Substitutions in a minibinder against a Bacillota HNH domain protein

The starting design was a 63-residue minibinder with an N-terminal loop and two helices, and it had no well-defined position on its target, an HNH domain-containing protein from Bacillota. All structures and binding effects described here were computed, not measured.

Target sequence: MPIKKYCSYTGCRVLLDEDVKYCDKHQKQTRDHKASRDREYKRNRNDHKEQDFYRGQAWVNTRDGSMSYYFGIDIFEYYTTGMIVEAATVHHIVPIKEDWSKRYDSNNLIPLTEKSHQYIHNEYGKGNKKQMQDILFEMKIKFFMDYRVGVQKTFETL

Starting design: MEEKKDASIDEQIEQIERYIEKQIRKFRKRSKKKGKKGNFKADEIVLAALYQMLNFLKEKREQ

Modelled complex:
Amino acid sequence: MPIKKYCSYTGCRVLLDEDVKYCDKHQKQTRDHKASRDREYKRNRNDHKEQDFYRGQAWVNTRDGSMSYYFGIDIFEYYTTGMIVEAATVHHIVPIKEDWSKRYDSNNLIPLTEKSHQYIHNEYGKGNKKQMQDILFEMKIKFFMDYRVGVQKTFETL
Amino acid sequence: MEEKKDASIDEQIEQIERYIEKQIRKFRKRSKKKGKKGNFKADEIVLAALYQMLNFLKEKREQ
């Protein structure tokens, strides 16, 4: 006679064959809980990856290069108000969570004050992300035309 | 109206002059500390570009 046992889930009274651990209901529930835990684990590992990136020397060098290229000033403030203020951070125009391959791309980087960074971040959250990104890319092109082409010619045409 | 945040050319000139002074102080500290001297061509290029930006603003004011 085949030996029967209860489903191993606490309080379940469904009788099963000896070599079956969970009834169909609790087998599905156990799989669903594992999938949820796996998604949480993956999300936490991505946060550590991002933290390691920002601490890395490659990022420090890339950030410092962007800062130097733009004279260390907040580019958004300069083209919106004309004010010359020292930048505090370097912003990824396309967030690295959206495109990891652009994390070192100098074309994706712009120096900002914390104030401008918070403003731009808020505009991204309001559904104005594409419009704000277009504005930031246009400012980078304008800065290049205004100050890097002319400055480069001055220093290189000896 | 004084309540606008747009900087005048005079304000921009004053701001860039203060920023240049701040950058010179930073570069002098770096040069003075432990023989970190003469290796900072990027610093010289940044300063020259800031002076050209200053001169551009001063010329614009005169027009």
């Amino acid at each position: 006679m085949p030996i029967k046992k209860y489903c191993s889930y606490t309080g379940c009274r469904v009788l099963l064959d000896e070599d079956v651990k969970y009834c169909d209901k609790h087998q599905k529930q156990t799989r669903d809980h594992k999938a949820s835990r796996d998604r949480e684990y993956k999300r936490n590992r991505n946060d550590h990856k991002e933290q390691d990136f920002y601490r890395g020397q490659a990022w420090v060098n890339t950030r410092d290069g962007s800062m130097s290229y733009y004279f260390g000033i907040d580019i958004f403030e300069y083209y919106t108000t004309g004010m010359i203020v020292e930048a505090a951070t370097v912003h990824h125009i396309v967030p690295i969570k959206e495109d990891w391959s652009k994390r070192y791309d100098s074309n994706n980087l712009i120096p900002l004050t914390e104030k401008s960074h918070q403003y731009i971040h808020n505009e991204y959250g309001k559904g104005n992300k594409k419009q704000m990104q277009d504005i930031l890319f246009e400012m980078k092109i304008k800065f290049f035309m205004d100050y890097r082409v002319g400055v480069q010619k001055t220093f290189e045409t000896l | 109206m004084e309540e606008k945040k747009d900087a005048s050319i005079d304000e921009q000139i004053e701001q860039i002059e203060r920023y240049i002074e701040k950058q010179i102080r930073k570069f002098r500290k770096r040069s003075k500390k432990k023989g970190k001297k003469g290796n900072f061509k990027a610093d010289e290029i940044v300063l020259a570009a800031l002076y050209q930006m200053l001169n551009f603003l001063k010329e614009k004011r005169e027009q």

Each mutant was made from, and compared with, the best design so far, called the parent.

Q23E/A49P/Q52D was predicted to bind worse. It put an acid in each helix and a proline in helix 2. Proline tends to break helices, but neither design docked reliably, and no single substitution could be blamed.

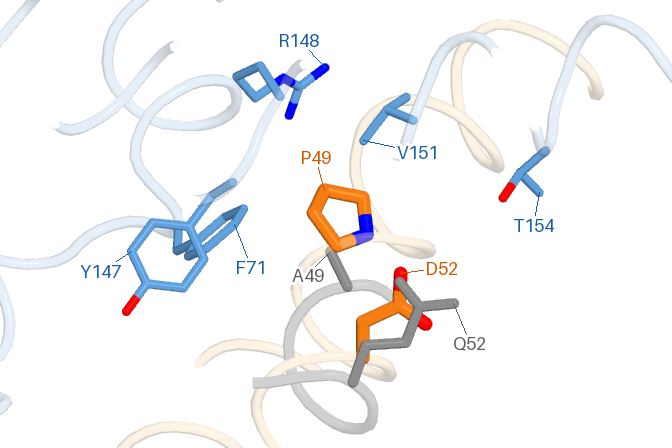
A49P and Q52D near target Phe71, Tyr147 and Arg148, with old side chains in gray, new ones in orange and target residues in blue. Throughout, dashed lines are the polar contacts of just the one model drawn; a bond that most other predictions lack is treated as absent in the text.

E3F scored about level with the parent. Trading an acid for an aromatic ring in the N-terminal loop was not enough to settle the binder on the target.

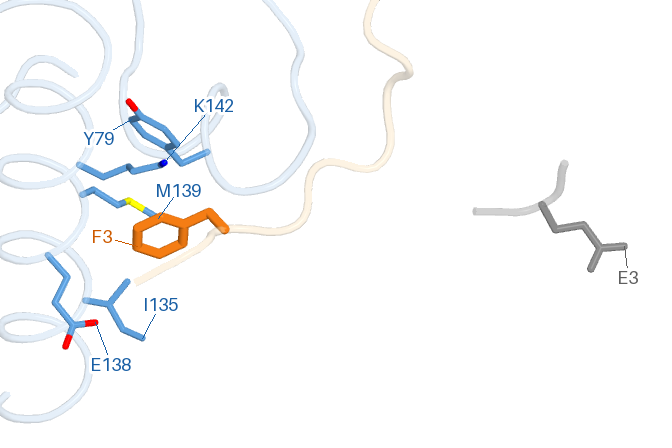
E3F near target Tyr79, Glu138, Met139 and Lys142, with the old binder laid onto the new pose.

D6E was predicted to be harmless but no help. The loop side chain grew by one methylene and kept its charge, and the placement stayed uncertain.

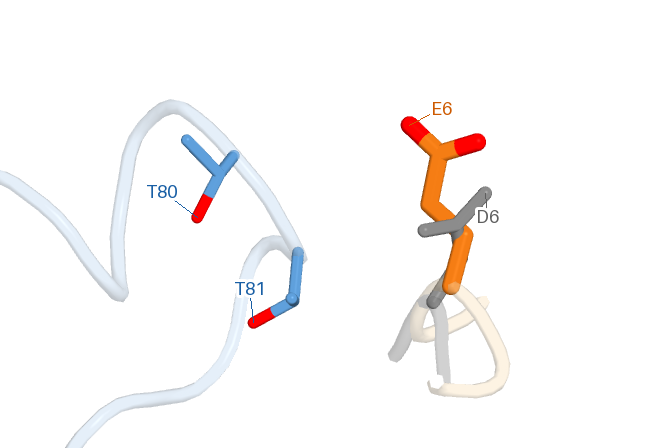
D6E beside target Thr80 and Thr81.

Y19M/K22S left the prediction essentially unchanged. Helix 1 gave up an aromatic ring and a positive charge, but the parent had no dependable interface in which their loss might register.

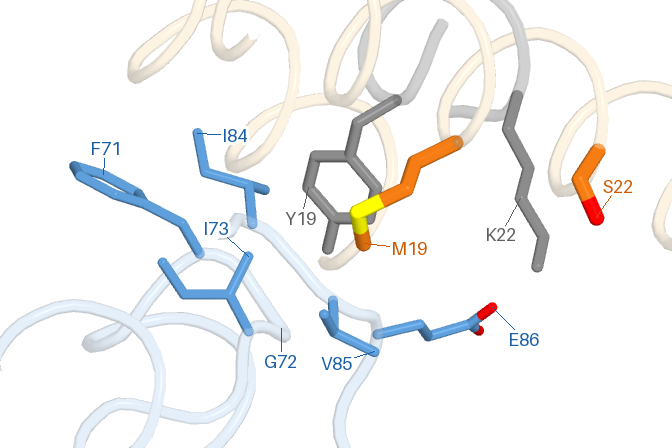
Y19M/K22S near target Phe71, Ile73, Ile84 and Glu86.

K22R came out about even. One basic side chain replaced another in helix 1, and the binder still lacked a definite site.

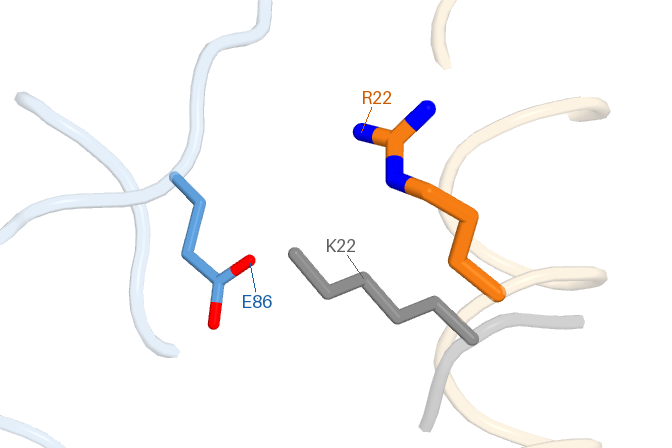
K22R beside target Glu86.

A7Q was inferior by the score. A small nonpolar loop residue became a longer, polar one, though with neither pose trustworthy, contacts could not explain the loss. The starting design remained the parent.

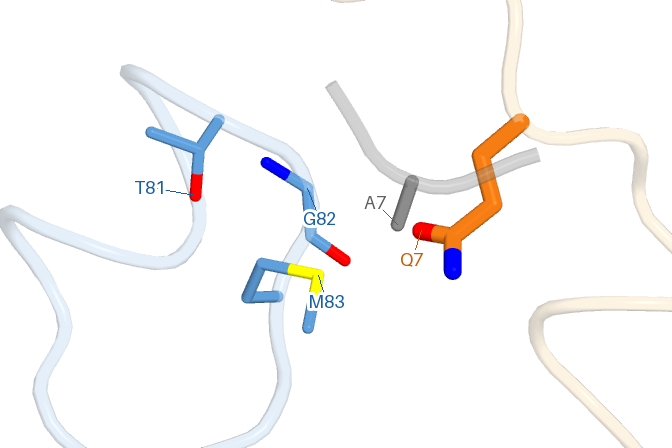
A7Q near target Thr81, Gly82 and Met83.

E3F/A7L/F56K was predicted to bind far better and became the parent. The binder now took a defined pose. In its loop, Phe3 lay against target Tyr79, Glu138, Met139 and Lys142, while Leu7 rested on target Thr81, Gly82 and Met83 and formed a backbone-to-backbone hydrogen bond with that threonine. In helix 2, Lys56 leaned on target Tyr147.

These pairings made chemical sense: phenylalanine can cover tyrosine, methionine and the carbon stems of charged residues, and a lysine chain can lie along an aromatic ring. E3F alone had changed little, so the gain needed at least one of the other substitutions, but their shares were not separated.

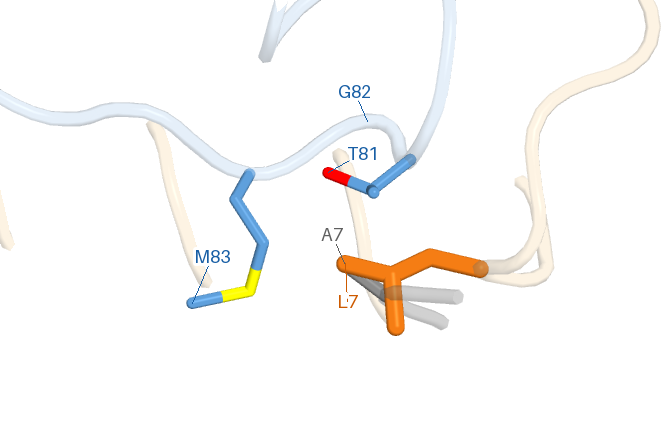
A7L near target Thr81, Gly82 and Met83.

L7Q gave a large predicted loss. With glutamine replacing the loop leucine that had covered target Thr81, Gly82 and Met83, the binder no longer docked reliably. Glutamine has the same backbone hydrogen-bonding groups, so leucine's nonpolar side chain was probably what held this stretch in place.

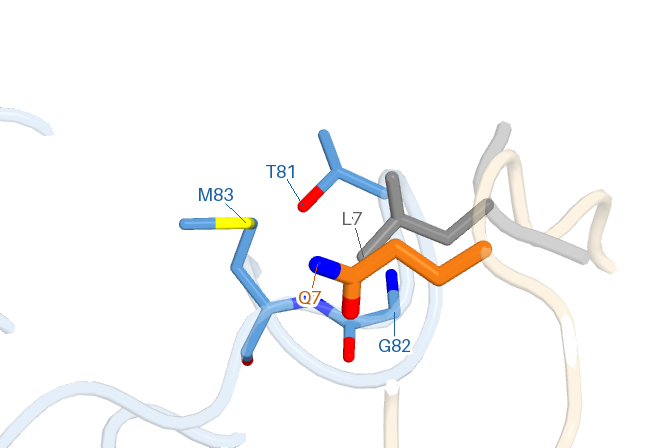
L7Q beside target Thr81, Gly82 and Met83.

A49D came out far ahead in the prediction and was carried forward. This helix 2 position touched target Phe71 both as alanine and as aspartate, so the contacts at this stage did not account for the gain. Attraction between the new carboxylate and positive charge on the target was one possibility.

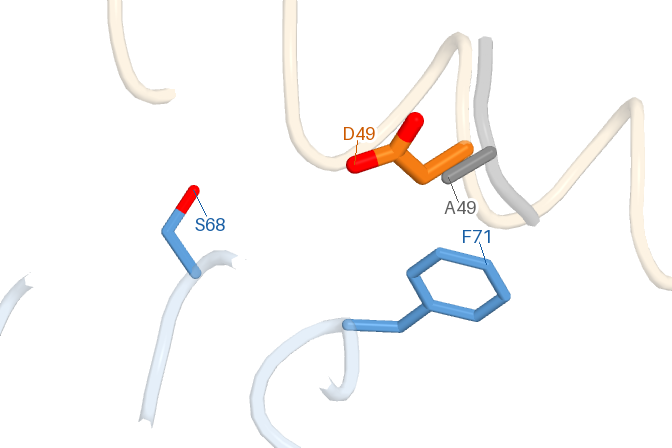
A49D near target Ser68 and Phe71.

L50R was predicted to be very harmful. Leu50, in helix 2, had packed against target Phe71, whereas arginine made a hydrogen bond to that residue's backbone. The polar bond apparently could not repay the lost hydrophobic contact and the cost of bringing a charge into the interface.

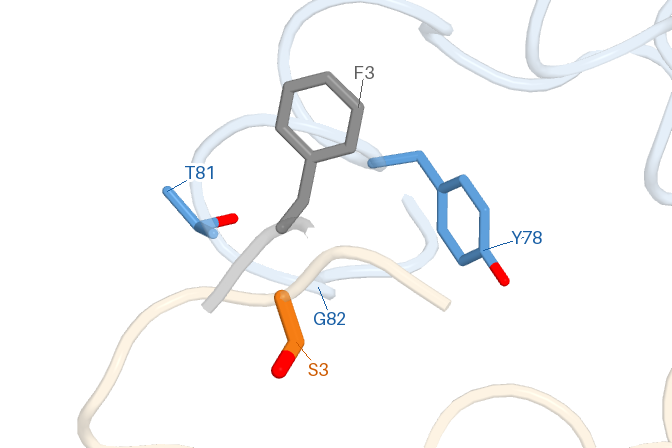
F3S near target Tyr78, Thr81 and Gly82, with the old binder laid onto the new pose.

F3S, made from the same parent just before L50R, was far inferior by the score. The loop's Phe3 had sat among target Tyr79, Glu138, Met139 and Lys142, but serine only grazed target Thr80 and Thr81, and the pose shifted. Binder Met1 also came away from target Glu138, and binder Lys5 from target Tyr78 and Tyr79. The ring seemed to anchor the loop around it.

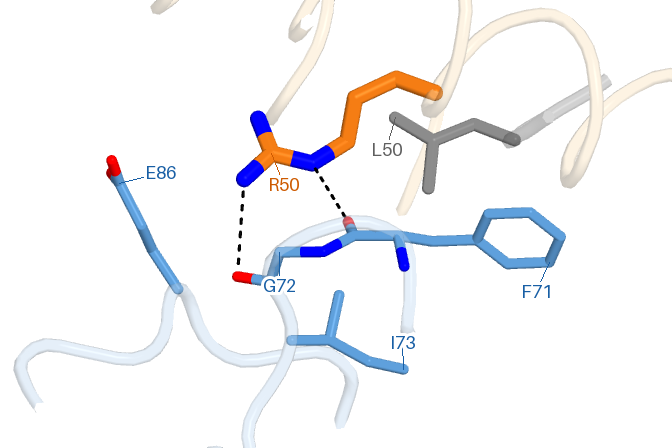
L50R near target Phe71, Gly72, Ile73 and Glu86.

E2M was predicted to bind worse. Glu2, in the binder's loop, had formed a salt bridge with target Lys142. Methionine still touched the lysine but could not pair with its charge, and binder Met1 lost its contact with target Glu138. The charge pair appeared to be worth more than nonpolar contact here.

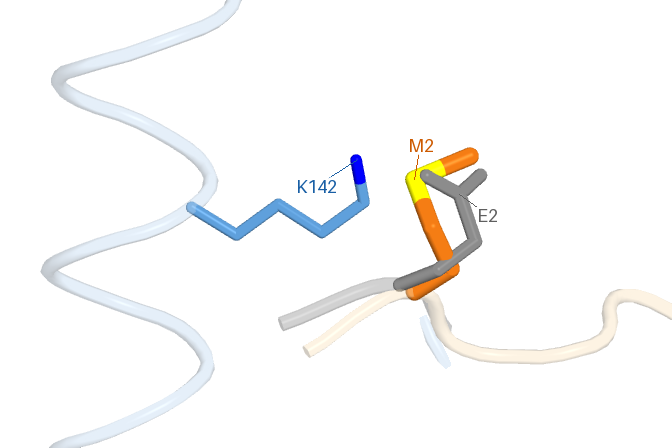
E2M beside target Lys142.

L7R came out behind in the prediction. Arginine kept the loop's backbone hydrogen bond to target Thr81 and still lay on Thr81, Gly82 and Met83, so the contacts gave no clear reason. Its long stem may have partly imitated leucine, while its charged tip suited this uncharged patch less well.

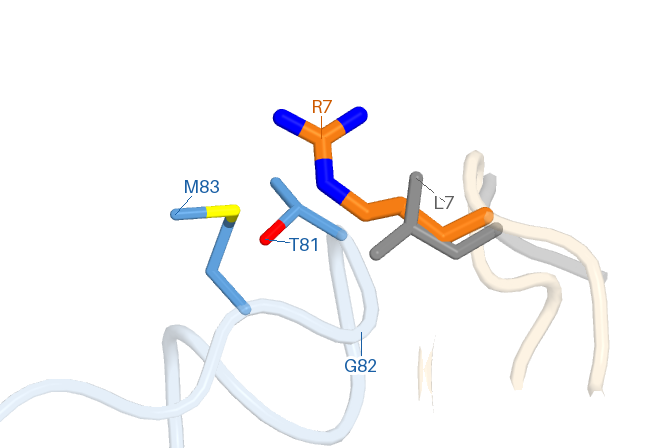
L7R near target Thr81, Gly82 and Met83.

I16L was a predicted gain and was kept. Both isomers reached from helix 1 to target Ile84, with no change of partner to explain the result. Leucine generally favors helices more than the beta-branched isoleucine does, and its shape may also have fitted better.

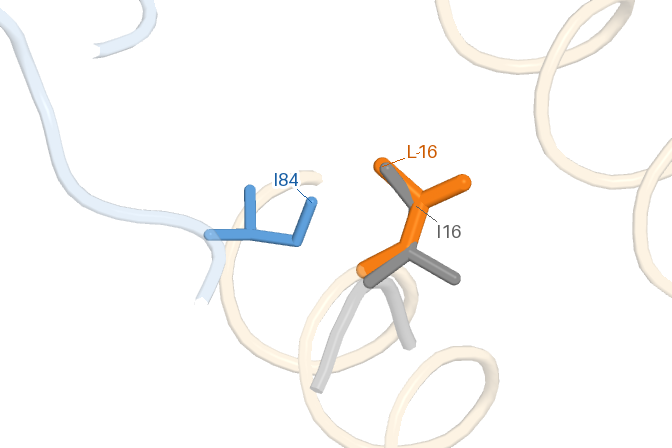
I16L beside target Ile84.

F3R was predicted to be harmful. Arginine left the site formed by target Tyr79, Glu138, Met139 and Lys142 and merely brushed Thr80. Further along the loop, binder Lys5 lost its packing against target Tyr78, Tyr79 and Gly82. With both a small polar residue and a long charged one falling behind, the site seemed to call for hydrophobic bulk rather than size alone.

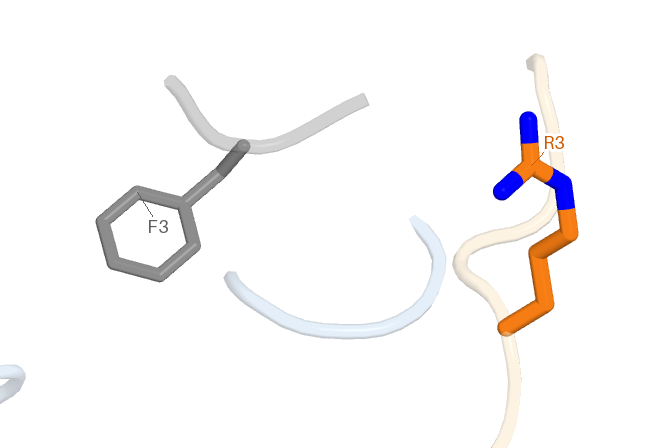
F3R with the old binder laid onto the new pose and no target residue close enough to draw.

M1K/L7Q/Q12L was inferior by the score. In the loop, Met1 had only skimmed target Ile135, Glu138 and Lys142, and lysine made no lasting contact. Gln7 lost both the backbone bond to target Thr81 and the packing on Gly82 and Met83. Binder Phe3 also slipped from target Glu138 and Lys142, and binder Lys5 from target Tyr78.

In helix 1, position 12 exchanged contact with target Gly82 for Tyr78 and Ile84, and binder Gln15 gained a hydrogen bond to the backbone of target Ile84. The loosened loop probably outweighed these additions, in keeping with the earlier L7Q mutant, although the other substitutions were not tested alone.

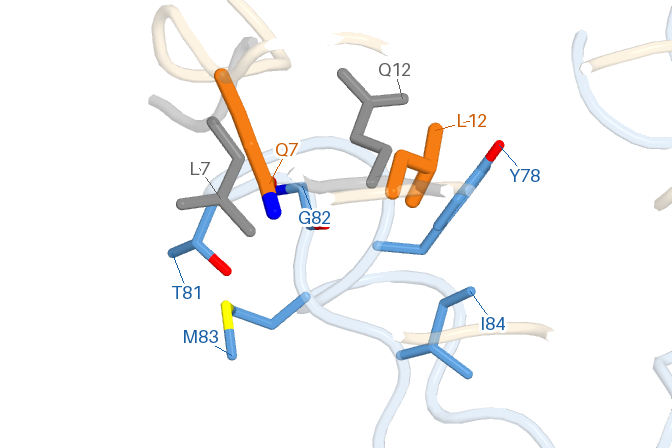
Q12L and L7Q near target Tyr78, Thr81, Gly82, Met83 and Ile84.

Q15G/V46L was predicted to bind better and became the parent. In helix 1, Gln15 had rested on target Met83 and Ile84, whereas glycine scarcely reached Ile84. In helix 2, Val46 had touched target Ser68 and Phe71, and leucine kept only Phe71. The contacts did not explain the gain. Leucine may have suited the ring or the helix better, but neither substitution could be given the credit.

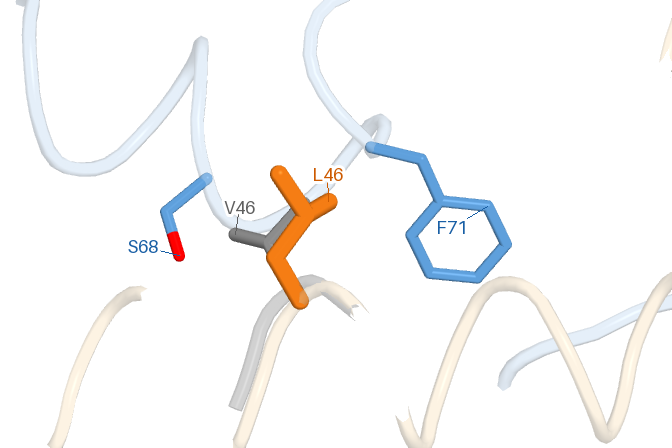
V46L near target Ser68 and Phe71.

K5P/A42K was about neutral in the prediction and was not kept. Lys5, in the loop, had hydrogen-bonded to target Tyr78 and lain against Tyr78, Tyr79, Thr81 and Gly82. Proline retained only the threonine and glycine contacts. Position 42, in helix 2, had no persistent target contact as either residue. A stiffer loop might have offset the lost contacts, or they may have mattered little.

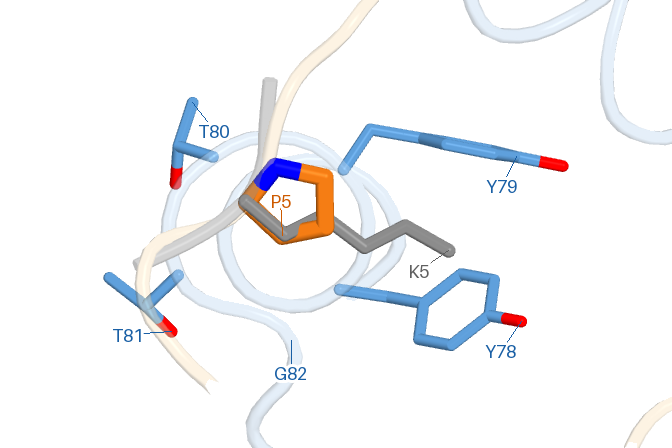
K5P near target Tyr78, Tyr79, Thr81 and Gly82.

The best design carried E3F/A7L/Q15G/I16L/V46L/A49D/F56K. It was predicted to bind far better than the start, and its interface was modelled with confidence.

Final design: MEFKKDLSIDEQIEGLERYIEKQIRKFRKRSKKKGKKGNFKADEILLADLYQMLNKLKEKREQ

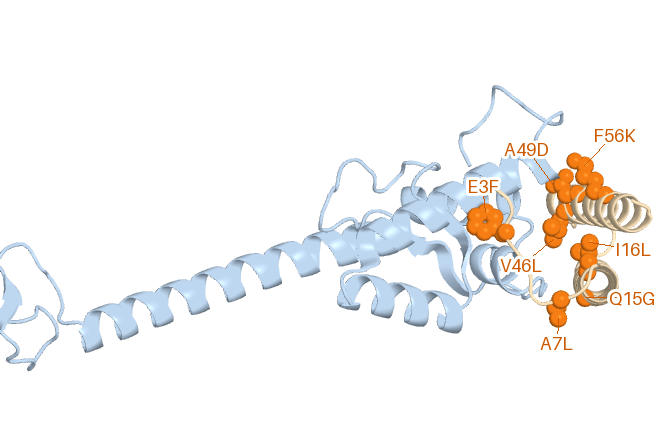
The whole final complex, with the target in pale blue, the binder in pale orange and side chains that differ from the start as orange spheres.

The predictions favored a binder whose N-terminal loop was held down by hydrophobic side chains: Phe3 against target Tyr79, Glu138, Met139 and Lys142, and Leu7 over target Gly82 and Met83. Around these anchors, the backbones of binder Asp6 and Leu7 bonded to that of target Thr81, and an acid at binder position 2 paired with target Lys142.

In helix 1, leucine was preferred to isoleucine at position 16, against target Ile84. In the final model, binder Tyr19 hydrogen-bonded to the backbone of target Phe71 and Gly72, and binder Lys22 and Lys26 formed salt bridges with target Glu86, though none of these was varied once a pose existed.

In helix 2, the favored arrangement surrounded target Phe71 with nonpolar Leu46, Leu50 and Met53, and laid Lys56 along target Tyr147 with a hydrogen bond to the backbone of Asp146. Binder Asp49 formed a salt bridge with target Arg148 in the final model, a plausible reason for its large predicted benefit. The changes to avoid, by these predictions, were polar or charged side chains at binder positions 3, 7 and 50, and loss of the acid at position 2.